# An antibody Fv against a Micrarchaeota nucleotidyl transferase domain protein

The target is the polymerase nucleotidyl transferase domain-containing protein from unclassified Candidatus Micrarchaeota.

Target sequence: MVSEQDWKTARRFKAGLSKRITVAKLILFGSRARGEGTGDSDFDWIVVSPSFKGIEWHERALKKKVFDAWNAVAPADFICYTPNEFDDCSKRVSIVKKAL

Starting binder, an antibody Fv numbered sequentially along each chain, heavy then light: VH: EVQLVESGAEVKKPGASVKVSCKASGYIFILYPIHWVRQAPGQRLEWMGWIVPGVDETKYSQKFQDRVTITRDTSASTAYMELSSLRSEDTAIYYCARFKPIFVRDPGRPPKKPGYYWGQGTLVTVSS VL: QSALTQPASVSGSPGQSITISCTGTSSDIGRYNYVSWFQQHPGKAPKLMLYDVSYRPSGVSSRFSGSKSGNTASLTISGLQAEDEADYYCSSYASNTPVVFGGGTKLTVL

This is the structural model for those sequences.
Amino acid sequence: MVSEQDWKTARRFKAGLSKRITVAKLILFGSRARGEGTGDSDFDWIVVSPSFKGIEWHERALKKKVFDAWNAVAPADFICYTPNEFDDCSKRVSIVKKAL
Amino acid sequence: EVQLVESGAEVKKPGASVKVSCKASGYIFILYPIHWVRQAPGQRLEWMGWIVPGVDETKYSQKFQDRVTITRDTSASTAYMELSSLRSEDTAIYYCARFKPIFVRDPGRPPKKPGYYWGQGTLVTVSS
Amino acid sequence: QSALTQPASVSGSPGQSITISCTGTSSDIGRYNYVSWFQQHPGKAPKLMLYDVSYRPSGVSSRFSGSKSGNTASLTISGLQAEDEADYYCSSYASNTPVVFGGGTKLTVL
Repeated sequence: MVSEQDWKTARRFKAGLSKRITVAKLILFGSRARGEGTGDSDFDWIVVSPSFKGIEWHERALKKKVFDAWNAVAPADFICYTPNEFDDCSKRVSIVKKAL
Repeated sequence: EVQLVESGAEVKKPGASVKVSCKASGYIFILYPIHWVRQAPGQRLEWMGWIVPGVDETKYSQKFQDRVTITRDTSASTAYMELSSLRSEDTAIYYCARFKPIFVRDPGRPPKKPGYYWGQGTLVTVSS
Repeated sequence: QSALTQPASVSGSPGQSITISCTGTSSDIGRYNYVSWFQQHPGKAPKLMLYDVSYRPSGVSSRFSGSKSGNTASLTISGLQAEDEADYYCSSYASNTPVVFGGGTKLTVL
């Protein structure tokens, strides 16, 4: 279960990210999404945006400055998909996720 | 725990092809790239290419792009590297690896778990 | 693919400190703070010793430290021990490739 503090952090991140890209989905996964995280645990994010179209996968977070929207204390990872890629991907494998 | 387990050693003749598998466990396979890196005896590590399994996106080094094909089977959580037109200089250990995508992490806040995992390596011997 | 430049070999005596250099360009080491160092013993897969220039994963001795200046990253091993004898590889993110490796350095402990 996602903690109330993690929900507050997630909403702040989404607001900051929306200033930079069109956010189609923002999905928390990993230990914090399962309620198993500590205050020091990494955040694991899937960022779904049409703004990544035409950008090679490894350049997406850098070119769109995704980390500039992240101002929480704990470290984070950002896995960036277009909506079409995410729709196709989610059909193939079940993912434990918490969408905003 | 994250594990990458590769297929067994291969002996091939020049001109043949080899396909090495890399079975991943302990994480969500489709979310992270799998790299292929080889090392000939006494030589440097050479990056051959990668696949992003969730979107089936590949990138190959220029040296190998005409002979290497990297694929995956998401239902088996397995990546594959196939190298064709083998030569004696292709004799090497072939590693699959999951490196933490540096470009997707907070550069001011390094993670506690850096996310670097290597397979055990697959020896491919090419002899006439 | 471009390679980062490392010395072919370095040596030291037990208890001494040694430094291994890794020189790249303004498109990799000079631009980014994403240098990693791997230790490799014969017949084994590489083991991560440092990442992001200077950070140690859990379980890696504090005798291993890292730094960078300009286009050159450095791995320093203090209190050298016999088990430190291995090959050492640096790697970095570069502008157009997710990873580039150095040529490797053989460390001999005399």

Every structure and every outcome below is computed, not measured: binding is predicted from how a model rates the interface.

## Heavy CDR1 against the target's strands

Trial 1 is heavy Leu31Tyr/Glu57Asp/Lys113Ser. Binding is predicted to improve over the starting design, so this variant becomes the baseline. Leu31 touches the target's Phe29, Ile46, Ile79 and Tyr81; Tyr31 keeps only Ile79. Glu57 hydrogen-bonds to the backbone of the target's Trp57 with Glu85 close by, while Asp57 hydrogen-bonds to Trp57 without that like charge nearby. Residue 113 matters little to the contacts in either form. The pose shifts, and heavy Val55 and Ile102 now reach Trp57. Relief from the Glu85 repulsion may help, but the three substitutions are not separated.

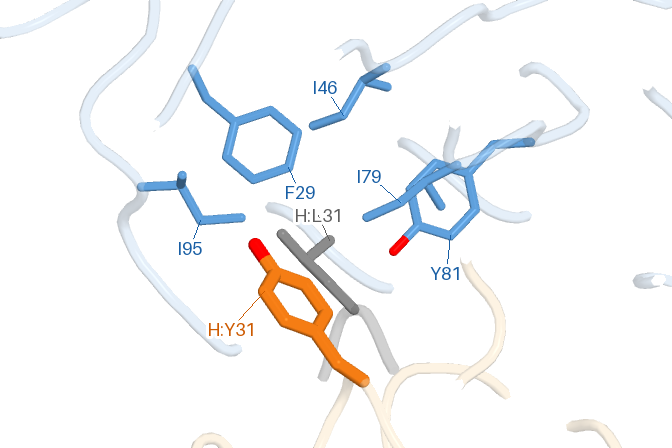
Heavy Leu31Tyr, old side chain gray and new one orange, with the target's Phe29, Ile46, Ile79, Tyr81 and Ile95 in blue. Each close-up shows one of several predicted models, with close polar atoms joined by dashes; the text follows the consensus of the predictions, so the two can differ.

Trial 2 logs heavy Tyr31Lys/Arg105Ser with light Ala94Pro. Predicted affinity for the target worsens sharply, and the baseline stays. Lys31 trades the contact with Ile79 for Phe29 and salt bridges to Asp44 and Asp77. Arg105 bridges the target's Asp42 and Asp77; Ser105 manages only a hydrogen bond to Asp77, probably because it carries no charge. Light Ala94 has little contact to lose. Elsewhere, heavy Val52 leaves Trp57 and Lys59 loses its salt bridge to Glu56. The new lysine's charge does not make up for all this, though no one substitution can be blamed.

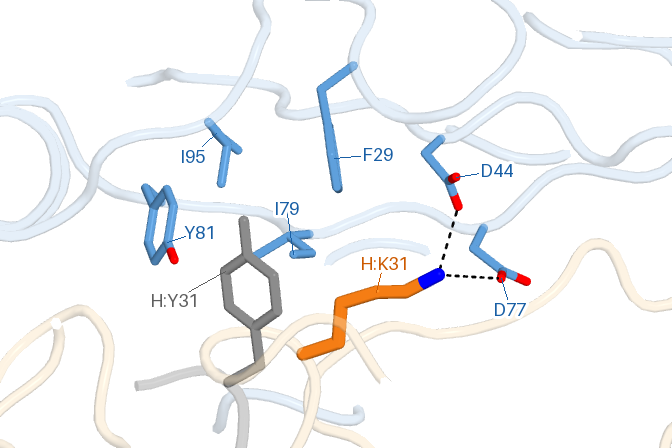
Heavy Tyr31Lys, with the target's Phe29, Asp44, Asp77, Ile79, Tyr81 and Ile95.

## Heavy CDR3 along the Phe67 to Phe78 surface

Trial 3 scores the heavy Gly54Leu/Val104Ala/Arg109Lys variant; the computed verdict is strongly detrimental, and the baseline is kept. Gly54 gives up a backbone hydrogen bond to the target's Arg92, and Leu54 rests on Tyr81 and Cys89 instead. Val104 covers His58 and Phe67 and pairs backbone to backbone with Phe78; Ala104 retains only Phe67, as expected of a smaller side chain. Arg109 hydrogen-bonds to the backbone of Ala72 and lies against Ala74 and Pro75, whereas Lys109 has only marginal contact there. The pose moves as well, so the blame stays shared.

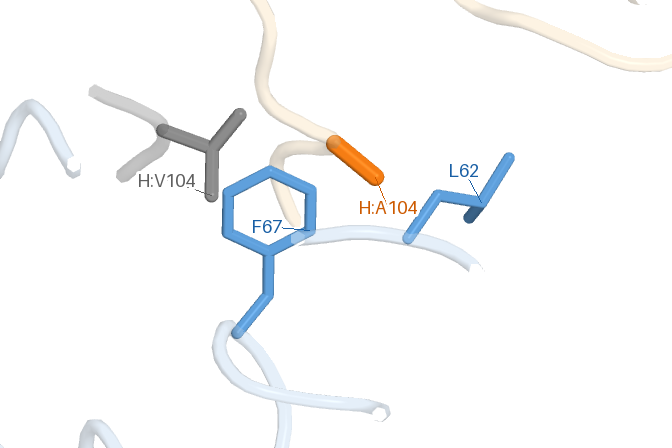
Heavy Val104Ala, the old binder laid onto the new pose, with the target's Leu62 and Phe67.

Trial 4, heavy Trp50Ile/Ile102Val/Arg105Lys, is expected to weaken binding severely, and the baseline is unchanged. In the baseline, Trp50 covers the target's Trp57, Ile102 touches Trp57, Ile79 and Tyr81, and Arg105 bridges Asp42 and Asp77. For the variant the model offers no complex it trusts, so there are no new contacts to read. Two of the substitutions shrink nonpolar side chains that meet Trp57, which may leave that tryptophan poorly covered; the third keeps its positive charge.

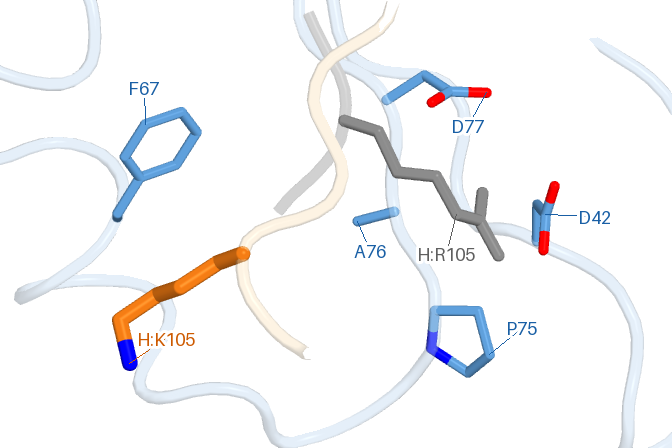
Heavy Arg105Lys, the variant laid onto the earlier design's pose, with the target's Asp42, Phe67, Pro75, Ala76 and Asp77.

Trial 5 turns to heavy Asp56Glu/Pro107Phe. Modelled binding of this binder to the target drops a long way, and the baseline stands. Asp56 forms a salt bridge with the target's Arg92; Glu56 has the same charge on a longer side chain, yet finds no lasting partner. Pro107 sits on Phe67, while Phe107 moves to Trp70, Asn71 and Ala72. The pose shifts, and the contacts of Asp57 with Trp57 and of Ile102 with Tyr81 disappear. The bulk of Phe107 may force some of this movement, but the pair is untested apart.

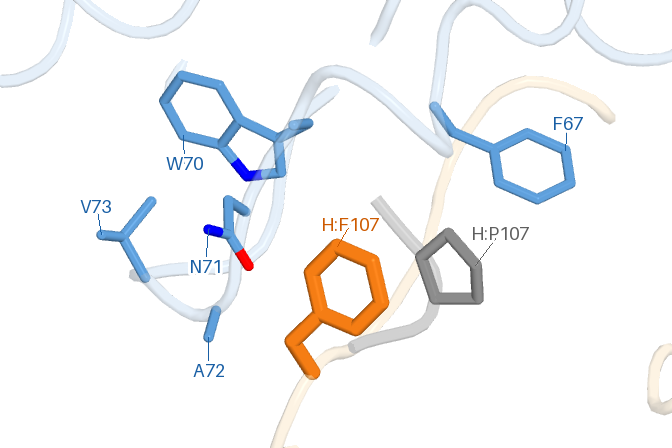
Heavy Pro107Phe, the old binder laid onto the new pose, with the target's Phe67, Trp70, Asn71, Ala72 and Val73.

Following heavy Asp57Glu/Asp106Asn with light Tyr93Ala in trial 6, this binder is predicted to bind the target less tightly than the baseline, which remains. Asp57 loses its hydrogen bond to Trp57, with Glu57 only grazing that residue. Asp106 touches Trp70 and Ala72 and pairs backbone to backbone with Ala76; Asn106 keeps just a marginal contact with Pro75. Light Tyr93 lies on the target's His58, and Ala93, lacking the ring, reaches nothing. Heavy Ile102 also loses Trp57, Ile79 and Tyr81 as the pose shifts. New CDR1 contacts with Phe29, Ile46 and Tyr81 do not compensate.

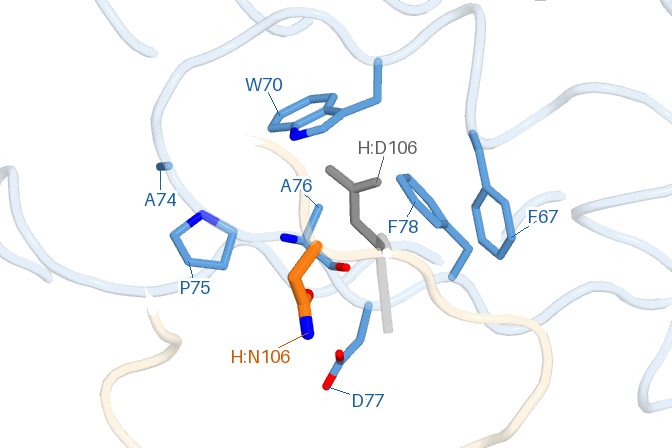
Heavy Asp106Asn, with the target's Phe67, Trp70, Ala74, Pro75, Ala76, Asp77 and Phe78.

## Heavy CDR2 around Trp57

Trial 7 is heavy Ile30Val/Asp57Val. Binding is predicted to deteriorate versus the baseline, which carries on. Ile30 touches the target's Cys89 and Val93; the shorter Val30 holds neither. Asp57 hydrogen-bonds to Trp57, something a valine side chain cannot do, and Val57 merely comes near Glu85. Further off, Tyr31 leaves Ile79 and Val104 leaves His58. Both substitutions lose contacts, so the decline cannot be assigned to one.

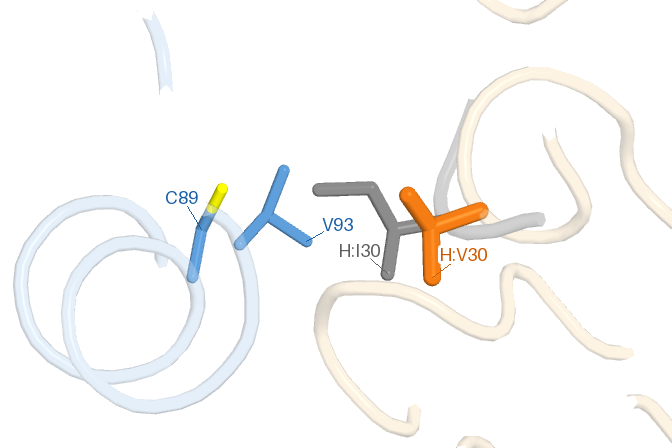
Heavy Ile30Val, with the target's Cys89 and Val93.

Trial 8 logs heavy Asp57Tyr/Lys59His. Affinity for the target is predicted to worsen markedly, leaving the baseline in place. The baseline has Asp57 hydrogen-bonded to the target's Trp57 and Lys59 in a salt bridge with Glu56. With both replaced, no dependable pose emerges and the fate of those contacts is unknown. Histidine is usually less charged than lysine, so a weaker pull on Glu56 is one plausible factor.

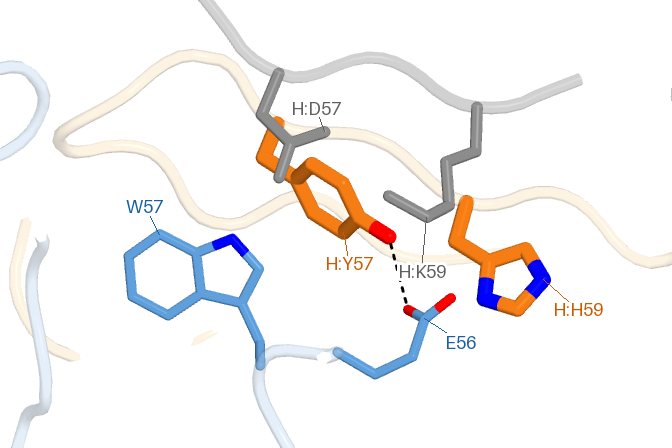
Heavy Asp57Tyr and Lys59His, with the target's Glu56 and Trp57.

Trial 9 scores the heavy Val52Ile/Asp56Trp/Asp57Phe variant; the modelled verdict is heavily detrimental, and the baseline holds. Val52 lies against the target's Trp57, Asp56 bridges Arg92, and Asp57 hydrogen-bonds to Trp57. The model cannot settle on a complex for the variant. Replacing two acids with large aromatics removes the negative charge that Arg92 meets, a likely cost, though Val52Ile is not tested apart from them.

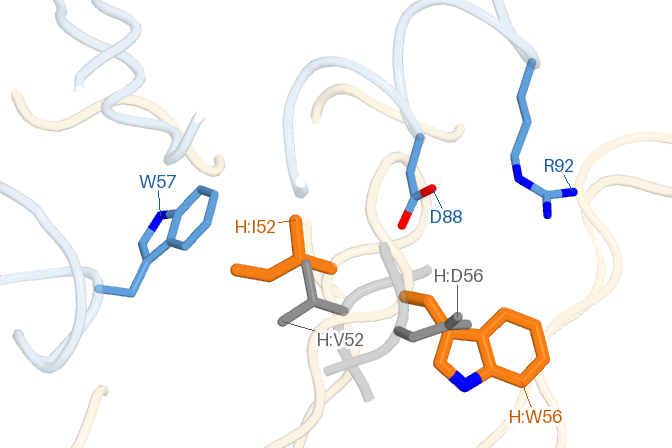
Heavy Asp56Trp and Val52Ile, with the target's Trp57, Asp88 and Arg92.

## The light chain beside His58 and Glu59

Trial 10, heavy Phe103Leu with light Tyr32His/Ser95Lys, is expected to weaken binding greatly; the baseline stays. Phe103 lies on the target's Asp77 and Ile79, and Leu103, without an aromatic ring, has only marginal contacts. Light Tyr32 hydrogen-bonds to His58 and Glu59 and covers His58, all of which His32 loses. Light Lys95 does gain, with a backbone hydrogen bond to His58 and contact with Glu59. But the pose shifts, and heavy Val55, Asp57 and Ile102 all come away from Trp57.

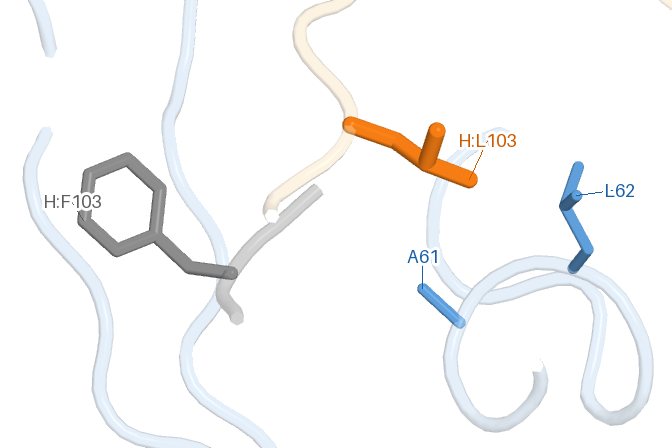
Heavy Phe103Leu, the old binder laid onto the new pose, with the target's Ala61 and Leu62.

Trial 11 combines heavy Ile30Leu/Arg105Lys with light Arg31Asn. Modelled binding to the target stays about level, and the baseline is retained. Leu30 keeps Cys89 and Val93, adding Arg92 and a backbone hydrogen bond to Tyr81. Lys105 gives up the salt bridges to Asp42 and Asp77 but hydrogen-bonds to the backbone of Phe67 and Trp70. Light Arg31 bridges Glu59 with the target's Lys63 uncomfortably near; Asn31 touches neither. The contacts of Val55, Asp57 and Ile102 with Trp57 vanish again, so losing them need not sink a design.

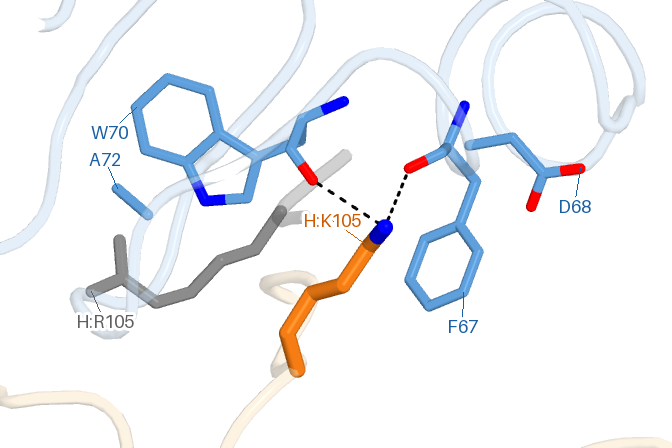
Heavy Arg105Lys, the old binder laid onto the new pose, with the target's Phe67, Asp68, Trp70 and Ala72.

Following heavy Ile30Glu/Pro53Asp with light Arg31Lys in trial 12, this binder is predicted to bind the target far less tightly than the baseline, which is kept. Glu30 holds on to Val93 but loses Cys89. Asp53 gains a salt bridge to Arg92, where Pro53 has little contact. Light Lys31 preserves both the salt bridge to Glu59 and the closeness to Lys63. A charged side chain in the nonpolar spot by Val93 is a plausible cost, and the new salt bridge does not offset the overall loss.

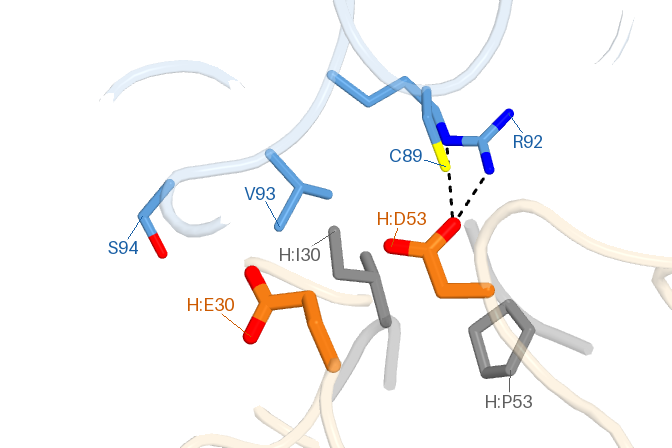
Heavy Ile30Glu and Pro53Asp, with the target's Cys89, Arg92, Val93 and Ser94.

## Heavy positions 31 and 103, and the CDR3 flank

Trial 13 is heavy Tyr31Leu/Phe103Tyr. Binding is predicted to deteriorate versus the baseline, which stays. Leu31 touches Phe29, Ile79 and Tyr81, more of the target than Tyr31 does. Tyr103 leaves Asp77 and Ile79 for Trp57 and His58. Around them, Val55, Asp57 and Ile102 lose Trp57, while Pro33 gains it. With contacts won as well as lost, the list does not clearly explain the decline.

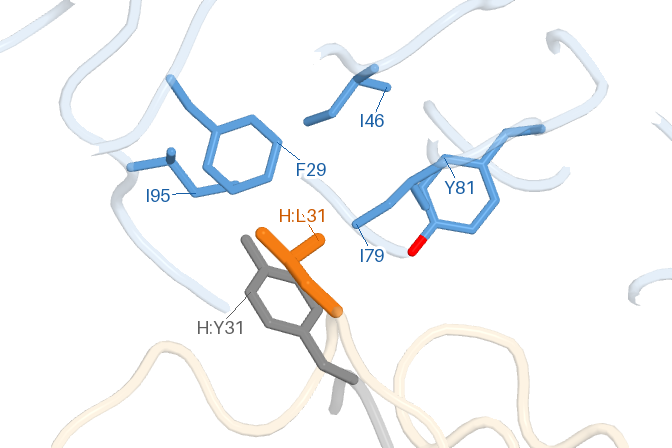
Heavy Tyr31Leu in trial 13, with the target's Phe29, Ile46, Ile79, Tyr81 and Ile95.

Trial 14 logs heavy Val52Thr/Asp106Ala with light Tyr32Trp. Predicted affinity for the target worsens substantially, and the baseline is untouched. At stake are Val52 on Trp57, Asp106 against Trp70 and Ala72, and light Tyr32 on His58 and Glu59. No reliable pose is found, so their replacements cannot be followed. Threonine is more polar than valine, which may suit Trp57 less well, but that is one candidate among three.

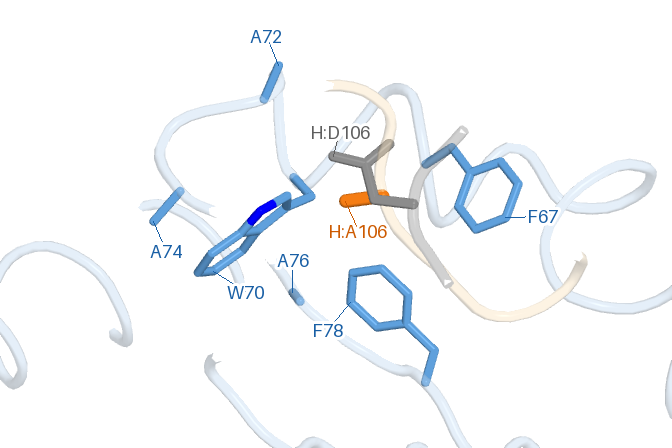
Heavy Asp106Ala, with the target's Phe67, Trp70, Ala72, Ala74, Ala76 and Phe78.

Trial 15 scores the heavy Tyr31Leu/Phe103Tyr/Arg109Lys variant; the computed verdict is detrimental, and the baseline remains. Leu31 touches Phe29, Ile46 and Tyr81, but Tyr103 now has only marginal contacts. Lys109 leaves Ala72, Ala74 and Pro75 and forms a salt bridge with the target's Asp40. Trp57 again loses Val55, Asp57 and Ile102. The new salt bridge evidently does not rescue the combination, and the contacts do not say which change hurts most.

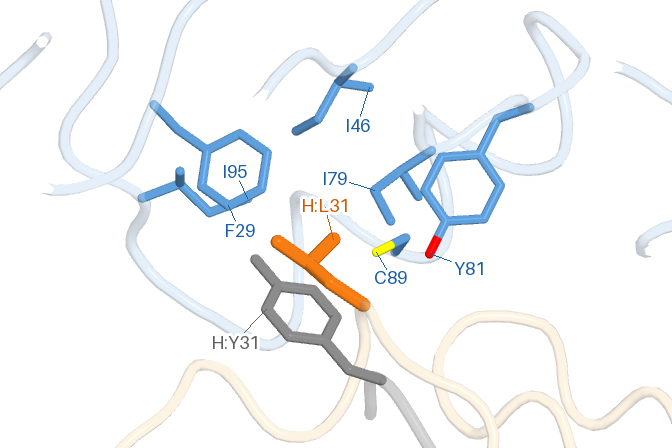
Heavy Tyr31Leu in trial 15, with the target's Phe29, Ile46, Ile79, Tyr81, Cys89 and Ile95.

Trial 16, heavy Ile102Val/Phe103Ile/Lys112Phe, is expected to weaken binding badly, and the baseline is kept. Val102 swaps Trp57, Ile79 and Tyr81 for Asp77, and Ile103 swaps Asp77 and Ile79 for Phe67. Lys112 bridges Asp42 and Asp77; Phe112 sits on Asp40 and Ser41 with a backbone hydrogen bond to Asp42. Phenylalanine cannot replace lysine's charge beside these acids, a probable part of the loss.

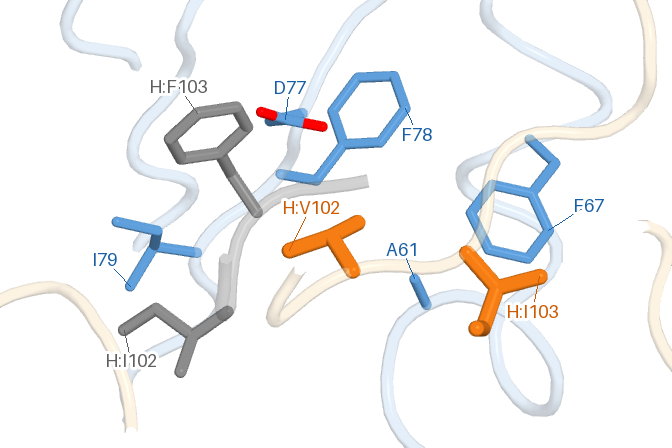
Heavy Ile102Val and Phe103Ile, the old binder laid onto the new pose, with the target's Ala61, Phe67, Asp77, Phe78 and Ile79.

## Glu56, Glu59 and the edge of CDR2

Trial 17 pairs heavy Lys59Arg with light Arg31His. Modelled binding of this binder to the target rises, and the variant becomes the new baseline. Arg59 keeps the salt bridge to Glu56. Light His31 replaces a salt bridge to Glu59 with a hydrogen bond, and the like charge near Lys63 is gone, which may ease some repulsion. Heavy Val55 also gains Tyr81, and light Tyr34 gains His58. The two substitutions are not separated.

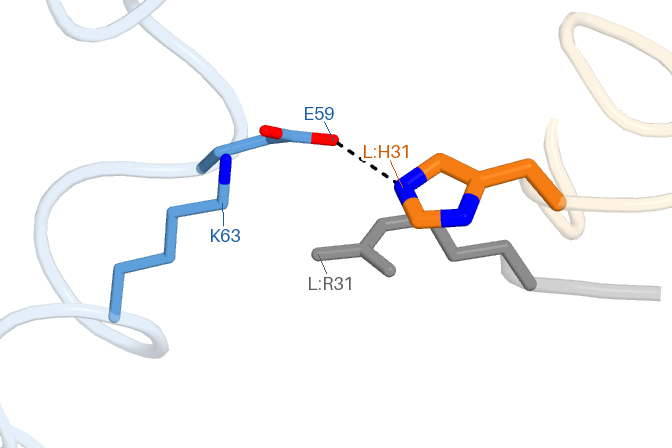
Light Arg31His, with the target's Glu59 and Lys63.

Following heavy Ile28Val/Val55Ile in trial 18, this binder is predicted to bind the target far less tightly than the new baseline, which stays. Val28 picks up Ile95. Ile55 keeps Tyr81 and Glu85 but loses Trp57, and Asp57 and Ile102 lose it too as the pose shifts. The slightly larger isoleucine may fit poorly beside Trp57, though Ile28Val is a possible contributor.

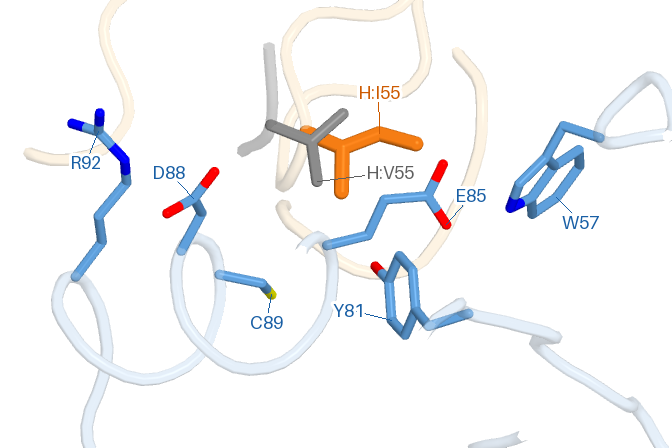
Heavy Val55Ile, with the target's Trp57, Tyr81, Glu85, Asp88, Cys89 and Arg92.

## The best design

The best design is the trial 17 variant, predicted to bind far better than the start. It carries heavy Leu31Tyr/Glu57Asp/Lys59Arg/Lys113Ser and light Arg31His.

Final binder, heavy then light: VH: EVQLVESGAEVKKPGASVKVSCKASGYIFIYYPIHWVRQAPGQRLEWMGWIVPGVDDTRYSQKFQDRVTITRDTSASTAYMELSSLRSEDTAIYYCARFKPIFVRDPGRPPKSPGYYWGQGTLVTVSS VL: QSALTQPASVSGSPGQSITISCTGTSSDIGHYNYVSWFQQHPGKAPKLMLYDVSYRPSGVSSRFSGSKSGNTASLTISGLQAEDEADYYCSSYASNTPVVFGGGTKLTVL

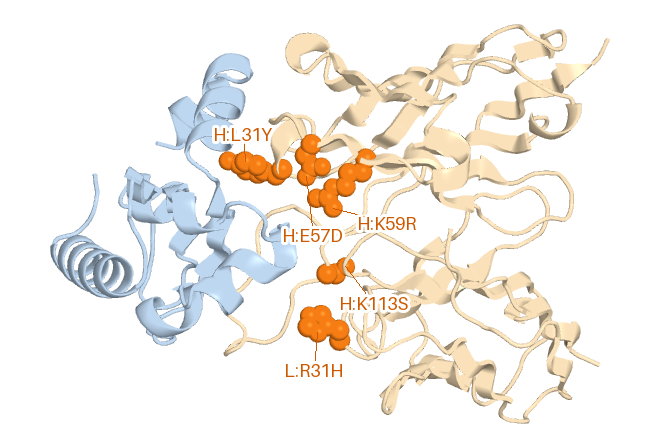
The whole final complex, target pale blue and binder pale orange, with side chains that differ from the start as orange spheres.

## What this target wants from a binder

Every trial combines substitutions, so these are leanings in the predictions, not isolated effects.

The target's Trp57 is the hub. The predictions favor heavy Trp50, Val52, Val55 and Ile102 around it, with Asp57 as a hydrogen-bonding partner. Even close nonpolar swaps at 52, 55 and 102 appear only in losing combinations, as do Glu, Val, Tyr and Phe in place of Asp57.

Heavy 30 wants a nonpolar side chain of full length for Cys89 and Val93: leucine is tolerated, while valine and glutamate occur in weaker variants. Tyrosine is favored at 31 and phenylalanine at 103.

The target's acids call for basic side chains: arginine or lysine at heavy 59 for Glu56, and lysine at 112 for Asp42 and Asp77. Arginine at 105 serves the same pair, and lysine can stand in for it in at least one setting. Keep Val104, Asp106, Pro107 and Arg109 along the Phe67 to Phe78 surface. Asp56 is less certain, since its salt bridge to Arg92 is absent from the final pose.

On the light chain, tyrosines at 32 and 93 suit His58 and Glu59. Position 31 does not need a full positive charge; histidine or asparagine is acceptable near Lys63.

Avoid charge at heavy 30, uncharged replacements at 105 and 112, and new salt bridges bought at the expense of the contacts around Trp57.